# Shaping a nanobody against a DUF1579 domain

The target is a DUF1579 domain-containing protein from Bacteroidota.

Target sequence: MKTKTQLLLILLLLSMSRSTFAQNQPSQPDMQAMMANMMPGQVQAMMAKSVGDWKADITMWMDPSQPASKTTAKVRNDMMMDGRYLSTKYTGTMMGKPFEGMGLMAYNNATKMFYSSWVDNMSTGMSQLSGTWKDENKSIELRGVTNDPMSGKDMMMRQVLTFQNDNTQLMEMYMTMNGQEMKTMEIKMTR

Starting nanobody, numbered sequentially like the target: EVQLVESGGGLVRAGGSLRLSCAASLRILNKGNIDLGWFRQDPGKEREFVAAIPYVGDDTSYPDSVKGRFTISKDNARNAVYLQMNNLKPEDTAVYYCAVTYAASSFFNLFAYWGQGTQVTVSS

Predicted complex (target, then binder):
């Protein structure tokens, strides 16, 4: 008496489980896109072209109304974490004392966003910038906020990285104070 | 507000000495993050670092071109900064600027306030 009813109920439960399970599975194209976003891609390969030792010629407008100051640094670039992140190390002299700084750059393949972090021995803070291609495969524009230690006010930062060729790069830094954007730094990297 | 006024420049013969002074008015909240210093500049060239001393502390710095000949000092009670220049050479001829410098909290962005400058001329 109960055998047909139990069998029907079991088949219904199996049908519901298979249907719900199949509808919740990602498609094969969605799985491929998700896995590809987790692996190093073309942008990471492009960043890897910067690996090696560079000379940095640094120009600083410490006061935008006055002539610039210049210095140099040595720069070592390396890819980390199976080719996912570009690390940068600067060593040089700043104001007559040893200077060192470290940067890390990432590109998220899923969001198509660049991220850049920086620390140095001139302060105790960390710079965090994010942005996108300004000109695809040629230049990157990054933005963030820092604090002016003199006024305590926030300043907007804008960095433009230009890959001029395999052996030259240009970095430009802009800061916004009181509604005015001014170039504060330029770094010419050569090898 | 930062105001800086240099004095003590002039004409001196090679091997001679000069002492530069800078009257500093530092109306700022956080003096622990600033350096006091001297830069110099030839016409048409960029400013060259000469000497620095932190407002808090005594860790002085100099480029090799002046190390051992120039000495920076400060008197915070008088709001003064000094540059003693000994064994002067013709290549030390420049306009000398008193400076207050500080770093933003990121990417070694340096900022400076300058005085108007004082001329130093070293004749052979």
């Amino acid at each position: 008496m109960k055998t047909k009813t139990q069998l029907l109920l079991i088949l219904l439960l199996l049908s519901m489980s298979r249907s719900t399970f199949a509808q919740n599975q990602p498609s094969q194209p969605d799985m491929q896109a998700m896995m590809a976003n987790m692996m190093p891609g073309q942008v990471q390969a492009m960043m890897a072209k910067s690996v090696g030792d560079w000379k940095a010629d640094i120009t600083m407008w410490m006061d935008p109304s006055q002539p610039a100051s210049k210095t140099t640094a040595k720069v070592r670039n390396d890819m980390m974490m199976d080719g996912r992140y570009l690390s940068t190390k600067y060593t040089g002299t700043m104001m007559g004392k040893p200077f060192e700084g470290m940067g890390l750059m990432a590109y998220n393949n899923a969001t198509k966003m660049f991220y850049s972090s920086w620390v140095d021995n001139m302060s105790t803070g960390m710079s965090q910038l994010s942005g996108t291609w300004k000109d695809e495969n040629k230049s990157i524009e990054l933005r963030g906020v820092t604090n002016d230690p003199m006024s305590g006010k926030d300043m907007m930062m804008r960095q433009v990285l230009t890959f001029q060729n395999d052996n030259t790069q240009l970095m430009e830094m802009y800061m916004t104070m009181n509604g005015q954007e001014m170039k504060t730094m330029e770094i010419k990297m050569t090898r | 507000e930062v105001q800086l006024v240099e004095s003590g420049g002039g004409l001196v013969r090679a091997g001679g000495s000069l002492r530069l002074s800078c009257a500093a008015s530092l109306r700022i909240l956080n003096k622990g993050n600033i350096d006091l210093g001297w830069f110099r500049q030839d016409p048409g060239k960029e400013r060259e670092f000469v000497a620095a001393i932190p407002y808090v502390g005594d860790d002085t710095s100099y480029p090799d071109s002046v190390k051992g000949r120039f000495t920076i000092s400060k008197d915070n009670a008088r709001n003064a900064v000094y540059l003693q220049m000994n064994n002067l050479k013709p290549e030390d001829t420049a306009v000398y600027y008193c400076a207050v410098t500080y770093a933003a909290s990121s990417f070694f962005n340096l900022f400076a306030y300058w005085g108007q400058g004082t001329q130093v001329t070293v004749s052979s």

Every structure and binding outcome here is a computed prediction, and none comes from an assay.

## The CDR3 loop and its surroundings

Our first parent is the starting nanobody. Its F108, in CDR3, nestles among target I58, Y90, M94, F99, W118, M185 and I187, with a backbone hydrogen bond to D120. Would F108V make binding worse or better? Worse, by prediction. Valine reaches only target M94 and F99, so it is probably too small to fill this hydrophobic pocket.

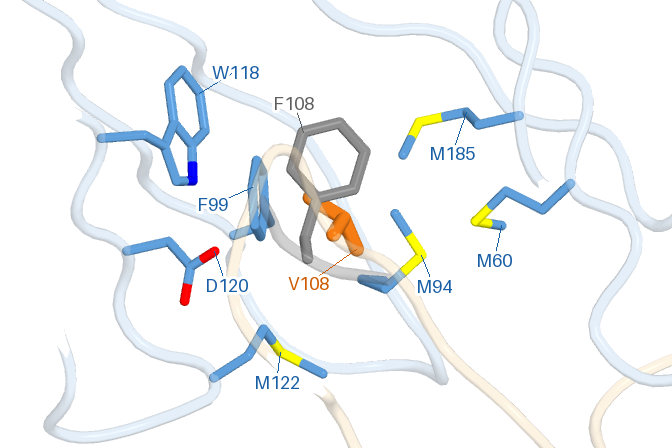
F108V near target M94, F99 and W118, with the old side chain gray, the new one orange and target residues blue. These views use one predicted model apiece and draw its polar contacts as dashes; the text goes by what most predictions agree on, which may be fewer bonds.

Nearby, binder Y102 rests against target P149 and M150, A103 meets M122, and S105 grazes the region around G125 and T146. Is the combination of Y102R, A103L and S105D a gain or a loss? Seemingly a large loss: the model finds no reliable pose. New charges beside a largely nonpolar surface may be costly, but this step cannot separate the mutations.

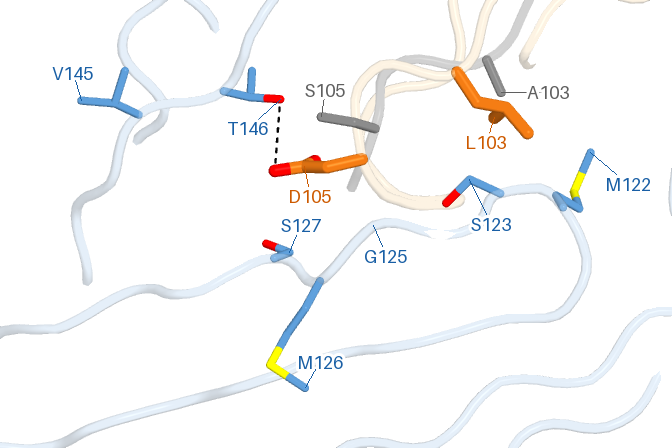
S105D and A103L beside target M122, S123, M126 and T146.

Binder N30, in CDR1, brushes target P149. S61, in CDR2, lies against G96 and K97 and hydrogen-bonds to the M95 backbone, while Y113, in CDR3, touches M150. What follows from N30Q, S61A and Y113H together? Reduced predicted binding. A61 keeps its packing but cannot make the hydrogen bond, and neither Q30 nor H113 holds a lasting contact. Binder I28 also loses target M150, so looser contact with either loop could be responsible.

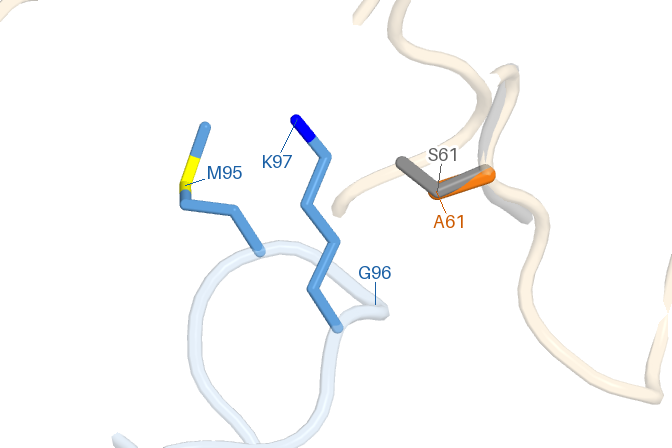
S61A next to target M95, G96 and K97.

In CDR1, binder I34 only skims target M150. In CDR3, L110 sits among target M60, M62 and M122, and F111 meets M175 and T184. Do I34L, L110W and F111Y damage the interface? Yes, predicted binding suffers badly, and no dependable pose emerges. Tryptophan may crowd the methionines around position 110, though either companion mutation could contribute.

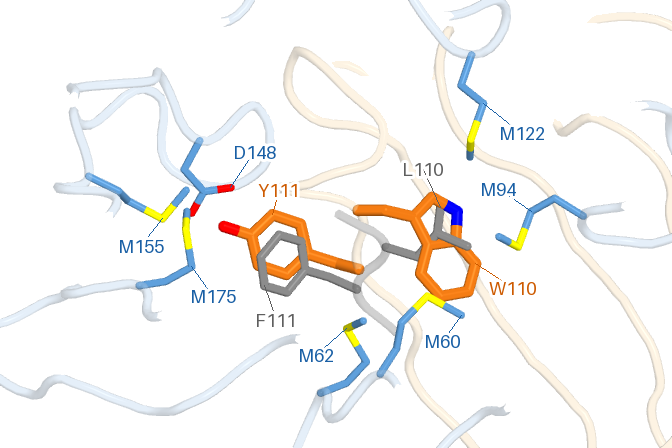
L110W and F111Y among target M60, M62, M122 and M175.

Now consider binder A103 against target M122, S106 hydrogen-bonded to T146 and touching M157, and F108 in its pocket. After A103I, S106V and F108K, how does the binder compare with the parent? It is predicted to bind far worse, with no convincing placement. Burying lysine's charge in a hydrophobic pocket is a plausible cause, although it is not tested alone.

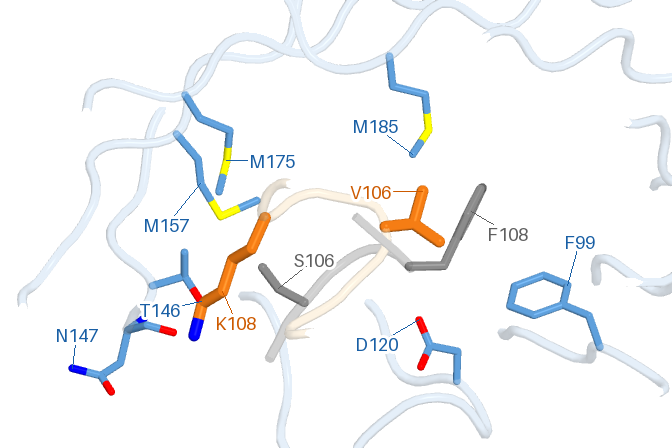
F108K and S106V, laid onto the parent's pose, near target F99, D120, T146 and M157.

Take A103L by itself, where the alanine touches target M122. Would passing it over mean missing a better binder? No, predicted binding is about the same. Leucine adds target S123, while binder S106 loses M157 and L110 loses M60, so gains and losses may cancel. The earlier failure with Y102R and S105D therefore seems to need at least one of those mutations.

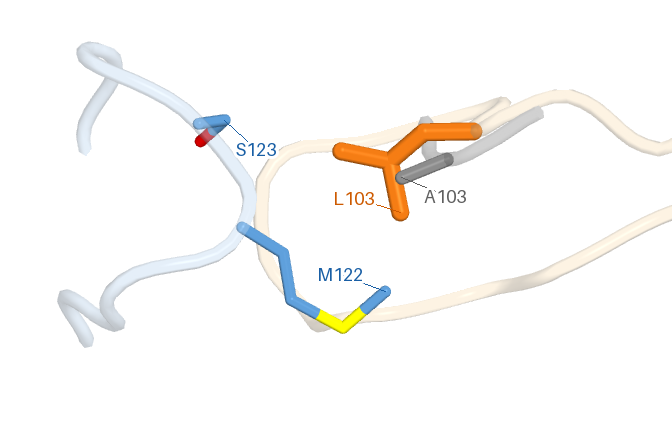
A103L beside target M122 and S123.

## CDR2 and the serine at 106

The parent is still the starting design. Its D59, in CDR2, forms a salt bridge and a backbone hydrogen bond with target K97. Would reversing the charge with D59R make binding worse or better? Neither, the model says. R59 has no stable partner, but binder D35 takes up a salt bridge with K97, which may compensate.

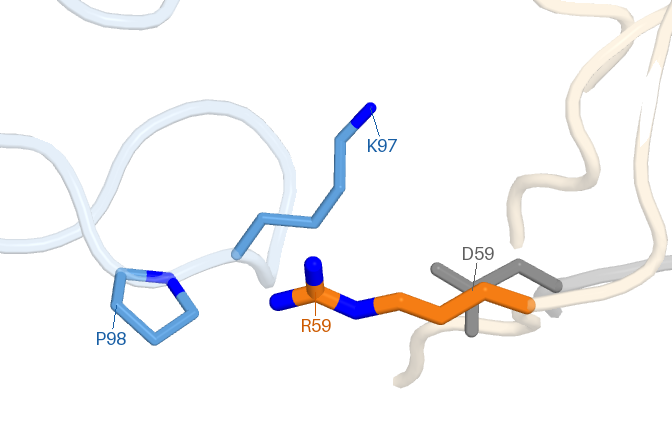
D59R near target K97 and P98.

Back in CDR3, S106 hydrogen-bonds to target T146 and lies against it and M157. Is S106T a gain or a loss? Seemingly a wash in the prediction. Threonine touches target S127, T146 and M157 but drops the hydrogen bond, suggesting that this bond is dispensable or offset by the added packing.

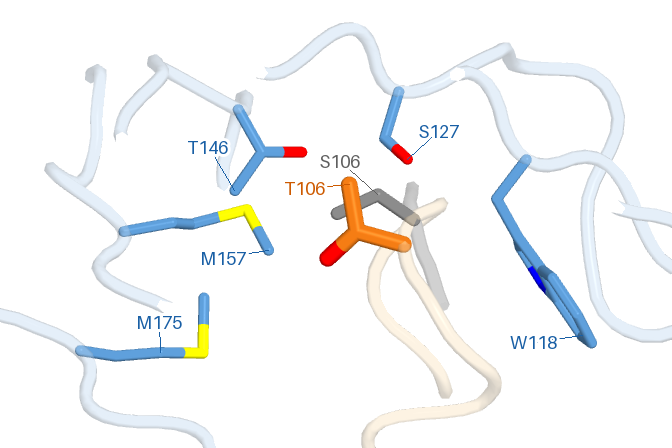
S106T among target S127, T146 and M157.

Binder S61 hydrogen-bonds to the backbone of target M95, beside G96 and K97. What does S61R do to binding? It leaves predicted binding essentially unaltered. Arginine keeps that bond and those neighbors, so the site apparently has room for a long hydrogen-bond donor. Binder D59 loses its bonds to K97, another sign that this pairing is optional.

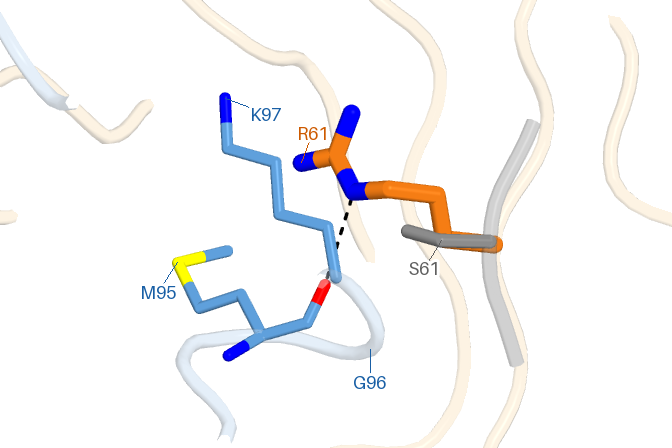
S61R alongside target M95, G96 and K97.

## The tip of CDR3

Binder F107 lies on the target's strands, against W118, M171, M173, M185 and I187. Does F107D damage the interface? Yes, predicted binding suffers severely. Aspartate gives up all those partners and touches only target M157. Its carboxylate probably pays heavily for leaving water to face such an oily surface.

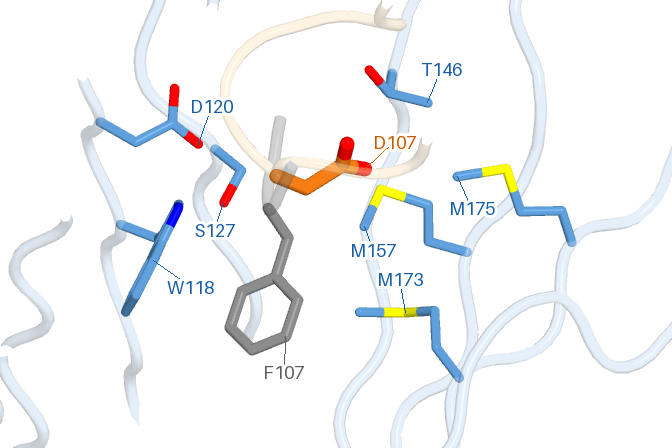
F107D near target W118, M157 and M173.

Suppose F107L replaces the ring on that same patch, together with D59S at the salt bridge to target K97 and T101A where CDR3 meets target M62 and M95. How does this binder compare with the parent? It is predicted to bind far worse, and its pose is uncertain. Smaller side chains at several contact points may remove too much packing, but we cannot single out leucine.

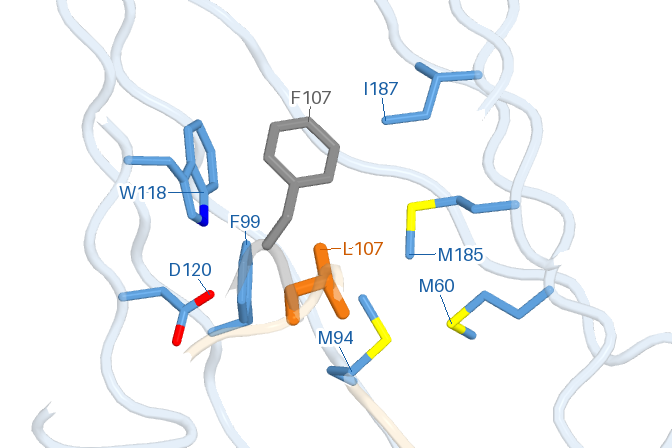
F107L near target F99, W118, M185 and I187.

What about F107P, which puts a compact ring where phenylalanine spans target W118, M171, M173, M185 and I187? Would skipping it cost us a better binder? No, on this parent predicted binding declines. Proline retains only target W118 and M173. It also restricts the backbone, which may sit poorly in the loop as it stands.

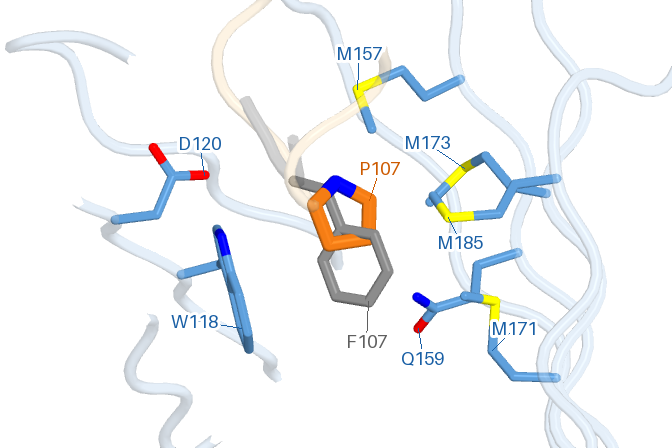
F107P facing target W118, M171 and M173.

Binder I28, in CDR1, touches target M150, S61 bonds to the M95 backbone, and F107 covers the patch around W118. Would I28L, S61T and F107I make binding worse or better? Worse, according to the model. L28 keeps M150, while T61 loses the hydrogen bond. I107 moves toward target M94, F99 and D120, formerly partners of binder F108, which now meets M171 and M173. The tip seems to shift its seating, though the cost cannot be assigned to one mutation.

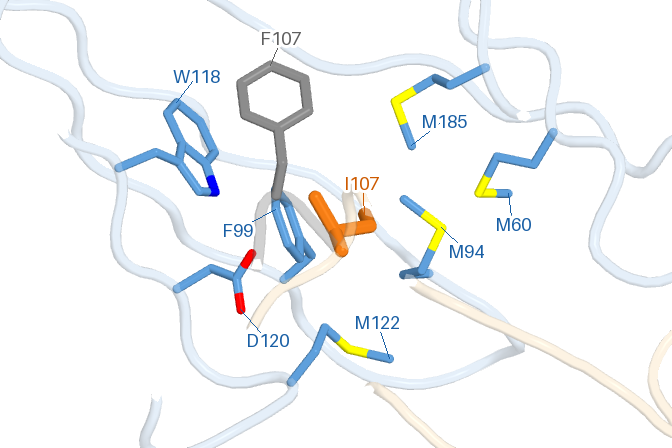
F107I among target M94, F99, W118 and D120.

S106G removes the side chain that hydrogen-bonds to target T146 and touches M157. Is that a gain or a loss? Seemingly a gain in predicted binding, and this variant becomes the parent. Glycine makes only glancing contact with target W118, S127 and M157, so its contacts do not explain the result. It may allow a backbone turn that serine and threonine resist.

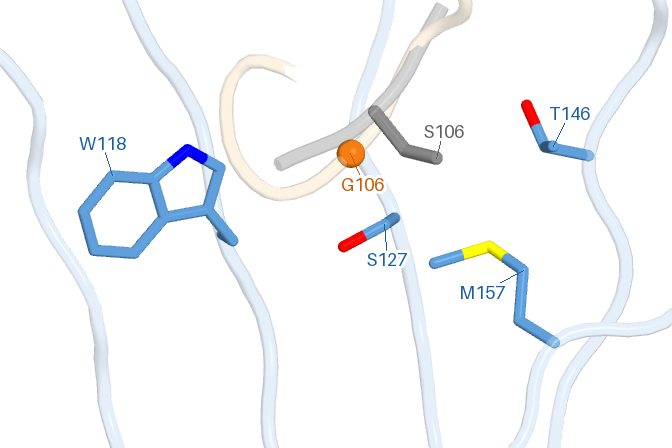
S106G near target W118, S127, T146 and M157.

With G106 in place, binder F107 touches target W118 and M173. What is the consequence of F107P now? Enhanced predicted binding, so the parent carries both mutations from here. Proline meets target W118 and M171, and binder S105 settles against M126 and S127. Since the same mutation hurts beside serine, a flexible glycine probably lets proline fix the turn in a useful shape.

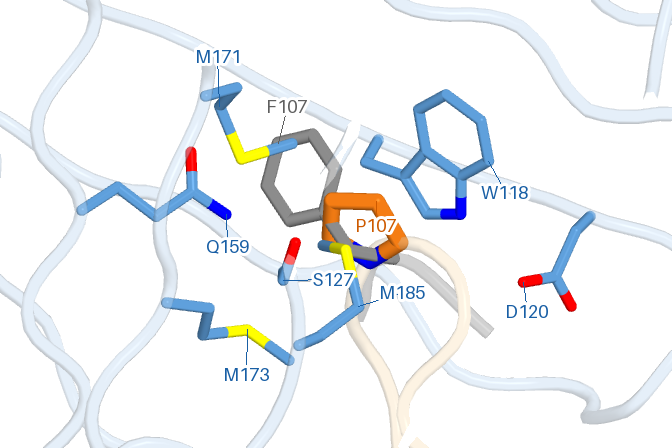
F107P near target W118, S127 and M171.

## The flanks of CDR3 and the CDR2 edge

In this parent, binder Y102 leans on target P149 and M150. Does Y102R alone damage the interface? Yes, predicted binding drops sharply, leaving no trustworthy pose. Tyrosine's flat ring suits proline and methionine, and a flexible, charged arginine may be unable to replace it in these surroundings.

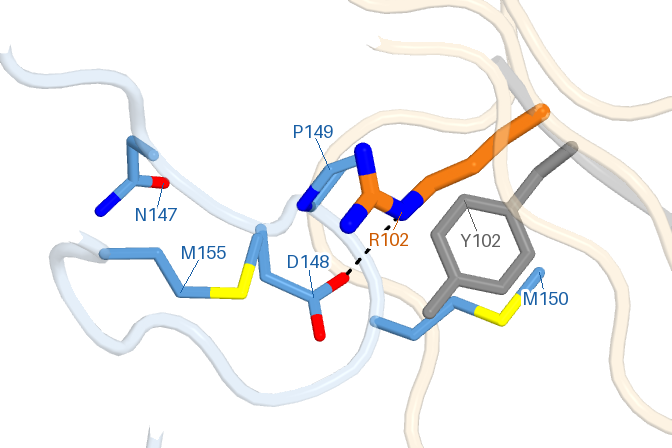
Y102R beside target D148, P149 and M150.

Now combine Y102R, at that same contact, with T101I and F111L. Binder T101 touches target M62 and M95, and F111 here touches M155, M175 and M177. How does the variant compare with the parent? It is predicted to bind better, and all three mutations are carried forward.

I101 keeps both methionine partners with a more hydrophobic side chain, while L111 retains only target M155. R102 stays against P149 and M150 and forms a salt bridge with target D148. Because arginine alone fails, one or both companions probably help the loop position it, though we cannot say which.

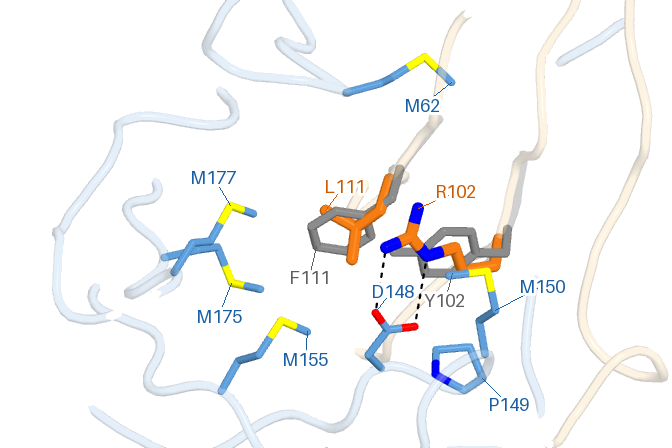
F111L and Y102R near target D148, P149, M150 and M155.

Binder S61 still bonds to the target M95 backbone, R102 pairs with D148, and L111 touches M155. Would leaving out the combination of S61L, R102K and L111W mean missing a better binder? No, predicted binding falls steeply, with no credible pose. Leucine's side chain cannot hydrogen-bond, lysine has less reach than arginine, and tryptophan adds bulk. Any of these could matter.

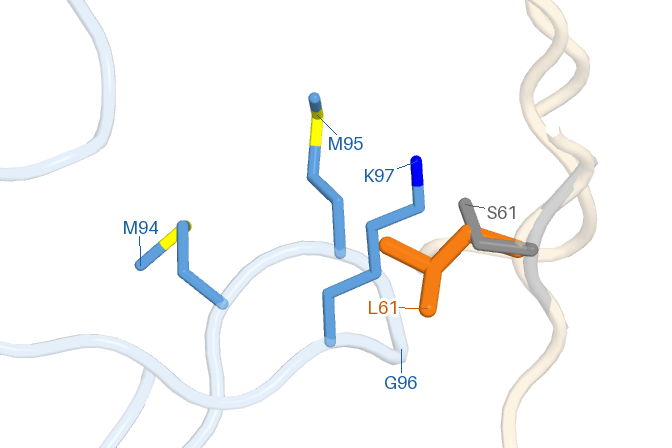
S61L, laid onto the parent's pose, beside target M95, G96 and K97.

## The whole interface

The best design carries T101I, Y102R, S106G, F107P and F111L, all in CDR3. It is predicted to bind far better than the starting nanobody, with a confidently modelled interface.

Its sequence: EVQLVESGGGLVRAGGSLRLSCAASLRILNKGNIDLGWFRQDPGKEREFVAAIPYVGDDTSYPDSVKGRFTISKDNARNAVYLQMNNLKPEDTAVYYCAVIRAASGPFNLLAYWGQGTQVTVSS

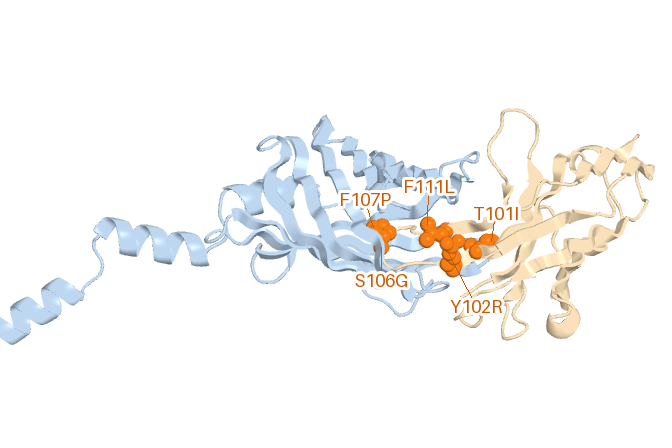
The final complex, with the target pale blue, the binder pale orange and side chains that differ from the start shown as orange spheres.

So what does this target want? The predictions favor hydrophobic side chains on its methionine-rich face. Binder F108 fills the pocket lined by target I58, M60, Y90, M94, F99 and I187, and a large aromatic ring seems to suit it. Moderate aliphatic side chains at binder 101, 110 and 111 meet the surrounding methionines. At the tip, the predictions favor glycine at 106, with proline at 107 rewarded only beside that glycine.

Around the rim, binder I28, I34 and Y113 gather on target M150, and a hydrogen-bond donor at 61 suits the target M95 backbone. Arginine at 102 reaches target D148, but is favored only in the design that also has I101 and L111. Framework E46 and R47 add polar contacts around target Q66 to K70, though no step tests them. Binder positions 59 and 103 appear more forgiving.

The predictions argue against shrinking F108 or placing an acid at 107. Less certainly, since these appear only in combinations, they discourage a charge at 108 and tryptophan at 110 or 111. Above all, they favor judging CDR3 mutations alongside their neighbors, because the same substitution can hurt in one setting and belong to a better design in another.